How does an antibody grip a surface made mostly of loops, where charged and polar side chains are already comfortable in water? Each polar group it buries needs a new partner. That is the problem posed by our site, on a domain of the cation-independent mannose-6-phosphate receptor. Every structure and outcome here is computed, and none has been checked by experiment.

Here is the target: LLCGVSDGKQRFDLSALARHSELEQNWEAVDGSQREAEKKHFFINICHRVLQTGQARGCPEDAAVCAVDKNGSKNLGRFISSPTREKGNIQLSYSDGDECGGGQKIITNITLMCKPGDLESAPVLTTSRADGCFYEFEWRTAAACVL

And here is the starting antibody Fv: VH: QVQLVQSGAEVKKPGASVKVSCKAFGYTFTDYYLHWVRQAPGQGLEWVGWINPNSGGTNYAQKFKGRVTMTRDTSISTAYMELSRLRSDDTAVYYCARDEGYSYGFFDYWGQGTMVTVSS VL: DIQMTQSPSSVSASVGDRVTIACRASQSISSYLNWYQQRPGKAPQLLIYAASSLQSGVPSRFSGSGSGTDFTLTINSLQPEDFATYYCQQSYRIPYTFGGGTKLEIK

Here is the predicted structure of the unmutated complex.
Amino acid sequence: LLCGVSDGKQRFDLSALARHSELEQNWEAVDGSQREAEKKHFFINICHRVLQTGQARGCPEDAAVCAVDKNGSKNLGRFISSPTREKGNIQLSYSDGDECGGGQKIITNITLMCKPGDLESAPVLTTSRADGCFYEFEWRTAAACVL
Amino acid sequence: QVQLVQSGAEVKKPGASVKVSCKAFGYTFTDYYLHWVRQAPGQGLEWVGWINPNSGGTNYAQKFKGRVTMTRDTSISTAYMELSRLRSDDTAVYYCARDEGYSYGFFDYWGQGTMVTVSS
Amino acid sequence: DIQMTQSPSSVSASVGDRVTIACRASQSISSYLNWYQQRPGKAPQLLIYAASSLQSGVPSRFSGSGSGTDFTLTINSLQPEDFATYYCQQSYRIPYTFGGGTKLEIK
Repeated sequence: LLCGVSDGKQRFDLSALARHSELEQNWEAVDGSQREAEKKHFFINICHRVLQTGQARGCPEDAAVCAVDKNGSKNLGRFISSPTREKGNIQLSYSDGDECGGGQKIITNITLMCKPGDLESAPVLTTSRADGCFYEFEWRTAAACVL
Repeated sequence: QVQLVQSGAEVKKPGASVKVSCKAFGYTFTDYYLHWVRQAPGQGLEWVGWINPNSGGTNYAQKFKGRVTMTRDTSISTAYMELSRLRSDDTAVYYCARDEGYSYGFFDYWGQGTMVTVSS
Repeated sequence: DIQMTQSPSSVSASVGDRVTIACRASQSISSYLNWYQQRPGKAPQLLIYAASSLQSGVPSRFSGSGSGTDFTLTINSLQPEDFATYYCQQSYRIPYTFGGGTKLEIK
């Protein structure tokens, strides 16, 4: 598996966003549209499983994105595919998450968009499908800029 | 370091009310739910309810609804639990406890406990 | 409400022994099961969350397993400081509920 993508002319490397040790922190997003008792908190890593630290301690060991709420934690997808180019941006598709009904497993897509000079931004939840099987995040970051 | 410091022991008569405080140190008070859990002498643990310190939103176990009120003052990082119409079976140590994750319901840090004794 | 049944209610063991404590939920709670240690006169301390995840700073001789309705806390190579009461707790649905406790006594 690669933590980058090349289209033959342009090369991209997302590894600056990867978090590997307990001295680092997962990336985070919060779904603020829910009632507070049903609020979801998302822990996200790039090209790596989420770190088992802080509020993410209960996350499944192999999750690359983990949702936490009052009912526990869920695997929202694993890092089992390399990033791709999508409409001028970079997409990470984390798949094979927890079962969510009808034989389906949760998938999370992260669209990374170049924003020169900014490595301290955070991913933003843009889609949470009602059946609980699909999540989308957008992320404007310098790590998504061409090398 | 994270610490929860509770108010001192209380002795009350049946029918009275008690208000227990829990002051938080060493973390951002509004980022974590606080729970109240009680333990009668020689007995196990019983969940009373929780408060979201950010919004003030609460949820109480059914047996305490109508008698318990949980509040907080974010300017001093302090949560409160008030229990009214006390009866002898409310005699217990009352703990505040921090929820590590908003939705997980596991309590990583606990206050030292406040003994509330209800006797005539 | 989800009832949590612990067994045994007490156990006597020697330093170095392997001790197993069981917890059963009255309905499936997935992996939303936590374990606490309470020493006499002290507040409970979290040992295990999400059935099997070890809390930071807890010795590796503690382990948890199970899912659904049946859960186990295991202490491998009991130490003198492990003398305490142990509680399981479900966090699947409010009201959160605790098992009745298991008192571990050192022979």

Numbering is sequential along each chain, rather than by an antibody scheme. Each design is made from the best so far, which I call the template. The starting antibody cannot be placed reliably on the target.

We begin with heavy-chain Asp31→Gly and light-chain Tyr96→Glu. This variant is predicted to be a far better binder than the start. Light-chain Glu96 forms a salt bridge with target Arg57, while heavy-chain Gly31 makes no lasting contact. The charge pair is a plausible explanation, though the swaps arrive together. Both enter the template.

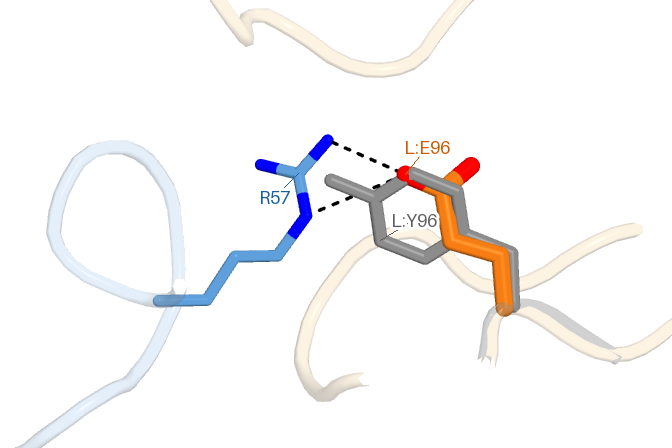
Light-chain Tyr96→Glu beside target Arg57, with the old binder overlaid on the new pose, the old side chain gray, the new one orange and the target blue. Throughout, dashed lines are the polar contacts of just the one model drawn; a bond that most other predictions lack is treated as absent in the text.

Next come heavy-chain Gly31→Asp, light-chain Gln27→Arg and light-chain Glu96→Tyr. Against the template, they sharply lower predicted affinity. The salt-bridging glutamate is gone, and so is any dependable pose. Light-chain Gln27 only grazes target Glu22 in the template, and arginine there does not rescue what is otherwise the starting sequence.

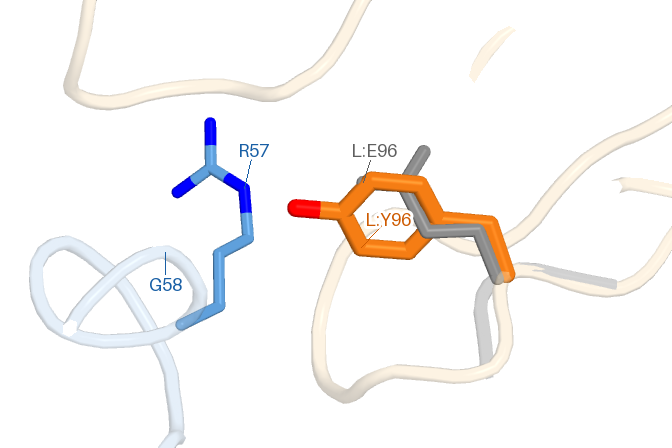
Light-chain Glu96→Tyr in overlay, with target Arg57 and Gly58.

Now take heavy-chain Gly31→Asp and Tyr33→Trp, with light-chain Glu96→Tyr. The computed effect on binding is strongly negative. Heavy-chain Tyr33 brushes target Gly72 and Ser73, but a larger ring there, with the salt bridge removed, yields no settled complex.

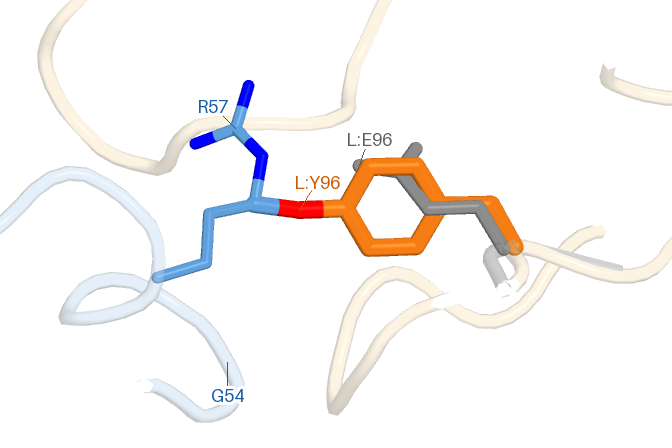
Light-chain Glu96→Tyr in overlay, with target Gly54 and Arg57.

The design pairing heavy-chain Gly105→Asp with light-chain Glu96→Tyr is predicted to bind far worse than the template. Heavy-chain Gly105 lies just within reach of target Arg57, yet an acid there apparently cannot stand in for the glutamate, and the pose becomes uncertain. Notice that heavy-chain Gly31 is still present and does not save it.

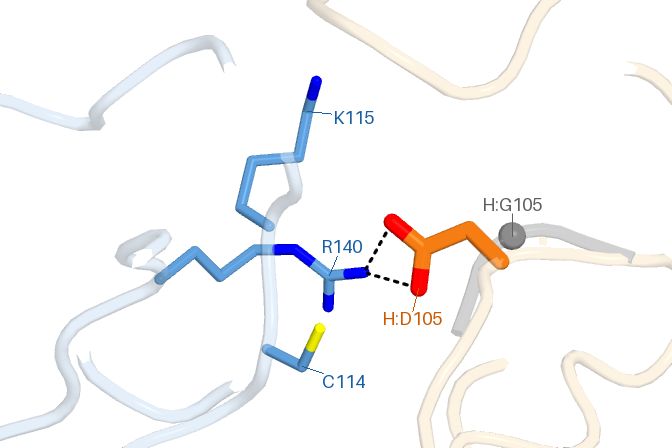
Heavy-chain Gly105→Asp in overlay, with target Cys114, Lys115 and Arg140.

What about heavy-chain Gly31→Asp and Asn59→Tyr, plus light-chain Glu96→Tyr? Modelled affinity falls far below the template's. Heavy-chain Asn59 has no stable contact to lose, and without a trustworthy pose we cannot say what tyrosine does there.

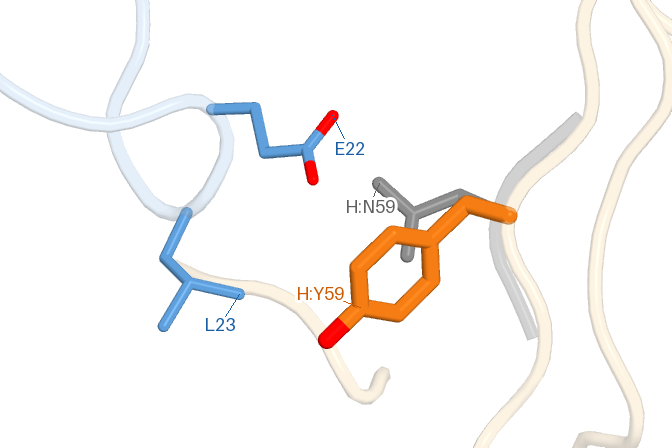
Heavy-chain Asn59→Tyr in overlay, with target Glu22 and Leu23.

Heavy-chain Gly31→Asp and Gly101→Ala, together with light-chain Glu96→Tyr, have a strongly negative effect on predicted binding. Heavy-chain Gly101 holds nothing steadily in the template, and the alanine design finds no reliable placement. Every loss so far removes light-chain Glu96, suggesting that this template depends on its salt bridge.

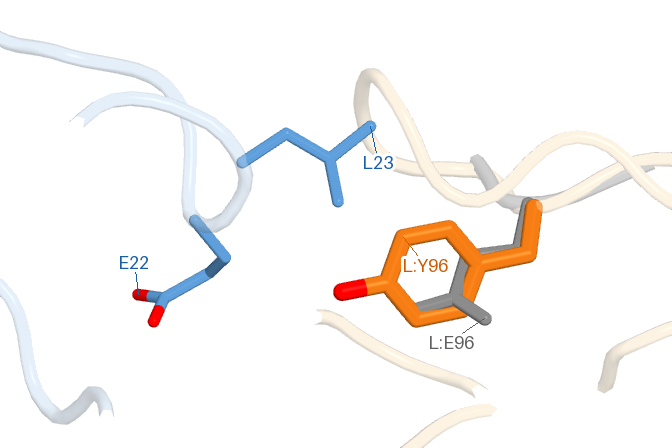
Light-chain Glu96→Tyr in overlay, with target Glu22 and Leu23.

Now consider heavy-chain Gly31→Asp and Gly57→Arg, with light-chain Ile94→Phe and Glu96→Tyr. This variant is predicted to be a better binder, and it becomes the template. Light-chain Tyr96 replaces the salt bridge by hydrogen bonding to target Arg57 and lying against it, and light-chain Phe94 rests on that arginine as isoleucine did. Aromatic rings generally suit arginine's flat, charged end.

Two idle positions also engage: heavy-chain Asp31 forms a salt bridge with target Lys70, and heavy-chain Arg57, in CDR-H2, hydrogen bonds to the backbone of target Gly58. Light-chain Tyr92 gains contact with target Gly54, while heavy-chain Trp50 and Ser103 give up contacts. Only heavy-chain Arg57 and light-chain Phe94 distinguish this design from the start, so one or both presumably let the restored residues work.

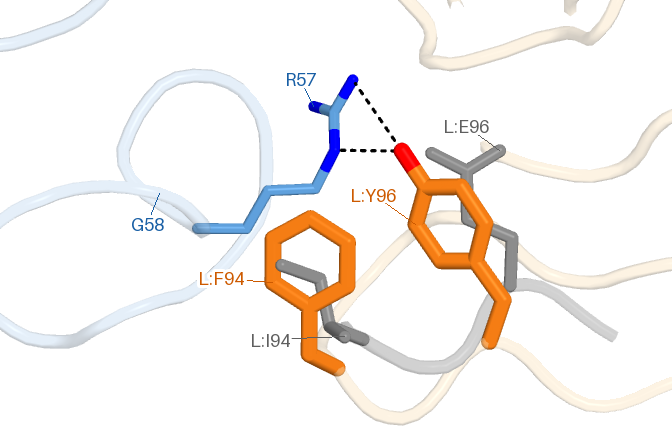
Light-chain Ile94→Phe and Glu96→Tyr, with target Arg57 and Gly58.

From here we try heavy-chain Arg57→Gly and Ser103→Asp, with light-chain Phe94→Ile. Relative to the template, they greatly lower expected affinity. The arginine that held target Gly58 is gone, and no clear pose remains. Heavy-chain Ser103 has a backbone hydrogen bond with target Arg57 in the template, but we cannot separate its swap from the two reversions.

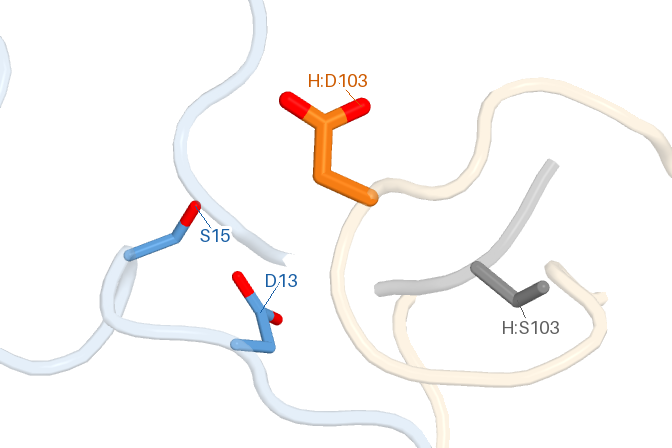
Heavy-chain Ser103→Asp in overlay, with target Asp13 and Ser15.

Next are heavy-chain Arg57→Gly and Gly101→Tyr, with light-chain Phe94→Ile. The modelled effect on binding is strongly negative. In this template heavy-chain Gly101 makes a backbone hydrogen bond to target Arg57, whereas the variant cannot be docked with any certainty. We learn only that this tyrosine does not rescue the starting sequence.

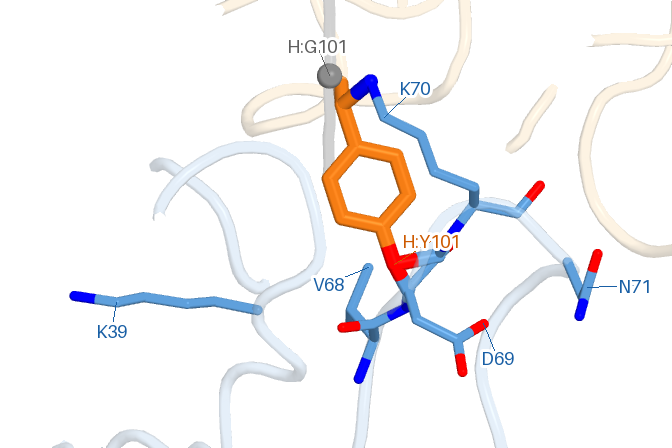
Heavy-chain Gly101→Tyr in overlay, with target Lys39, Val68, Asp69, Lys70 and Asn71.

Heavy-chain Asp99→Glu, in CDR-H3, gives a slightly better predicted binder than the template. Aspartate scarcely reaches target Arg57, and glutamate forms a salt bridge with it. The charge is unchanged, so the extra methylene probably supplies the reach. We carry this swap forward.

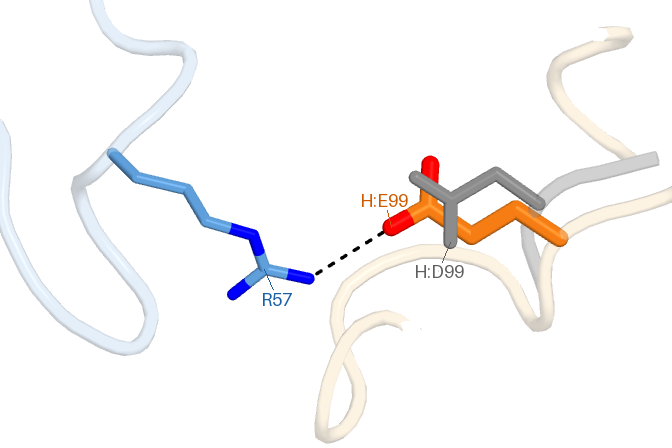
Heavy-chain Asp99→Glu, with target Arg57.

In the same loop, heavy-chain Gly101→Trp raises computed affinity above the template's. The glycine has no persistent contact at this stage, while tryptophan lies against target Val68, Asp69 and Lys70. Its broad ring plausibly covers both the valine and the nonpolar parts of the charged neighbours. Hydrogen bonds also appear from heavy-chain Arg57 to target Ser73, and from heavy-chain Ser103 and light-chain Tyr32 to target Gln55. The tryptophan stays.

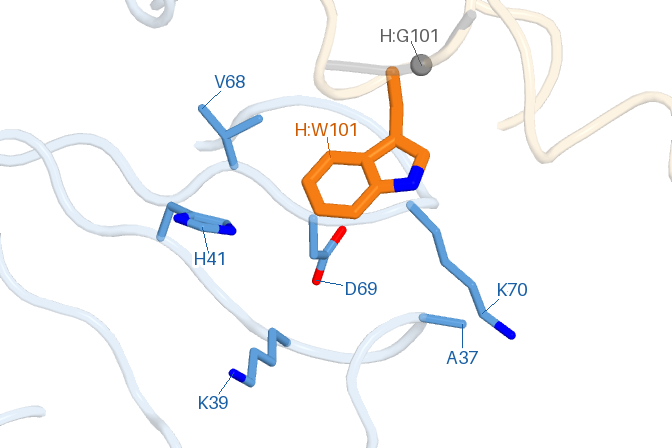
Heavy-chain Gly101→Trp, with target His41, Val68, Asp69 and Lys70.

Now take heavy-chain Arg57→Gly and Asn59→Arg, with light-chain Phe94→Ile. The effect on predicted binding is positive. Heavy-chain position 57 lets go of target Pro60 and Ser73, but heavy-chain Arg59, replacing an unengaged asparagine, hydrogen bonds to the backbone of target Gly58. Light-chain Ile94 keeps the packing against target Arg57. Meanwhile heavy-chain Trp50 meets target Gly58, and heavy-chain Asn52 and Asn54 bond to the backbone of target Lys70. Moving the arginine may seat CDR-H2 better, though no swap is tested alone. All three join the template.

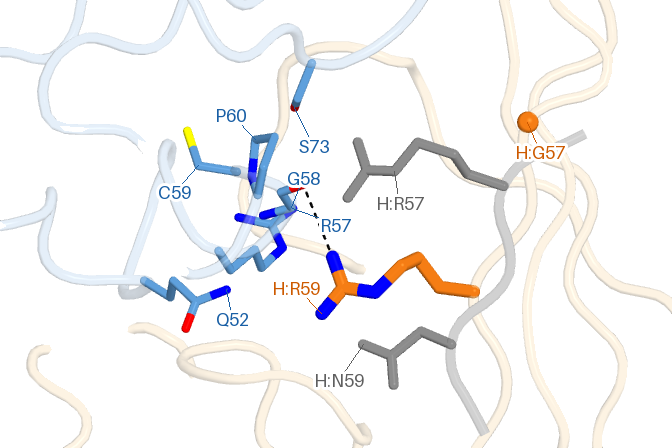
Heavy-chain Arg57→Gly and Asn59→Arg, with target Arg57, Gly58, Cys59, Pro60 and Ser73.

The heavy-chain Trp101→Leu variant is predicted to be a far worse binder than the template. Tryptophan by now spans target His41, Val68, Asp69 and Lys70, and leucine reaches only the lysine. Heavy-chain Asn52 and Asn54 shift their hydrogen bonds from target Lys70 to Asn71, and a new contact between heavy-chain Tyr102 and target Phe43 does not compensate. Being hydrophobic seems insufficient without the ring's breadth, so the template keeps tryptophan.

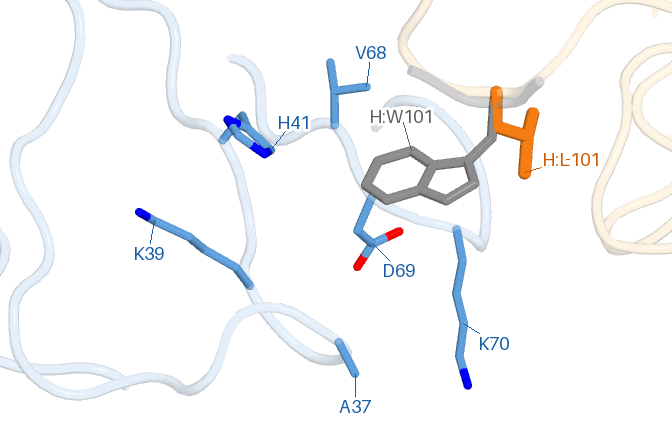
Heavy-chain Trp101→Leu, with target His41, Val68, Asp69 and Lys70.

Over in CDR-L1, light-chain Ser28→Tyr and Ser30→Arg raise expected affinity relative to the template. The serines offer only a glancing touch, from light-chain Ser28 to target Leu23. The tyrosine now lies against target Glu22 and Leu23, with a backbone hydrogen bond to the glutamate, while the arginine rests on target Gln25 and hydrogen bonds to it. Light-chain Gln27 and Arg93 lose their hold on target Glu22, including a salt bridge. The longer side chains apparently repay that cost, though we cannot divide the credit. Both are kept.

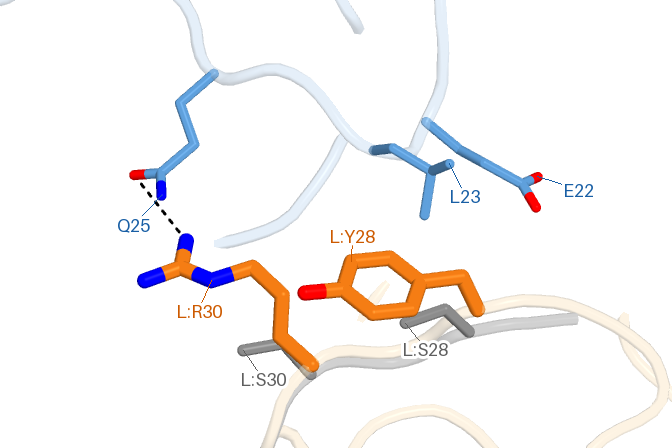
Light-chain Ser28→Tyr and Ser30→Arg, with target Glu22, Leu23 and Gln25.

That design is the best overall, with a confidently modelled interface and far better predicted binding than the start. It carries heavy-chain Asn59→Arg, Asp99→Glu and Gly101→Trp, and light-chain Ser28→Tyr and Ser30→Arg.

Here is its sequence: VH: QVQLVQSGAEVKKPGASVKVSCKAFGYTFTDYYLHWVRQAPGQGLEWVGWINPNSGGTRYAQKFKGRVTMTRDTSISTAYMELSRLRSDDTAVYYCAREEWYSYGFFDYWGQGTMVTVSS VL: DIQMTQSPSSVSASVGDRVTIACRASQYIRSYLNWYQQRPGKAPQLLIYAASSLQSGVPSRFSGSGSGTDFTLTINSLQPEDFATYYCQQSYRIPYTFGGGTKLEIK

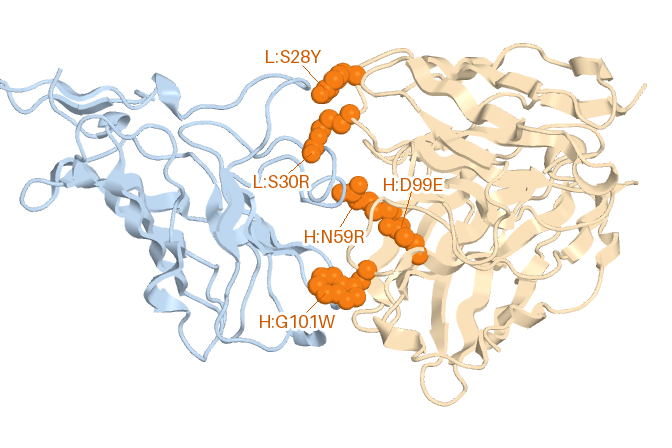
The whole final complex, with the target pale blue, the binder pale orange and the side chains that differ from the start as orange spheres.

So what does this target want? The predictions favor surrounding target Arg57, with an acid long enough to reach it at heavy-chain 99, tyrosine at light-chain 96, a hydrophobic side chain at light-chain 94, and backbone hydrogen bonds from heavy-chain Ser103 and light-chain Ser91. They favor tryptophan's broad ring at heavy-chain 101, with heavy-chain Asp31 pairing with target Lys70. They also favor hydrogen bond donors for the target's exposed loop backbone, from heavy-chain Arg59, Asn52 and Asn54, and the light-chain Tyr28 and Arg30 pair along target Glu22 to Gln25.

They argue against shrinking heavy-chain 101 to leucine, and against removing an anchor without supplying another: every design lacking both light-chain Glu96 and an arginine at heavy-chain 57 or 59 fails to settle on the target.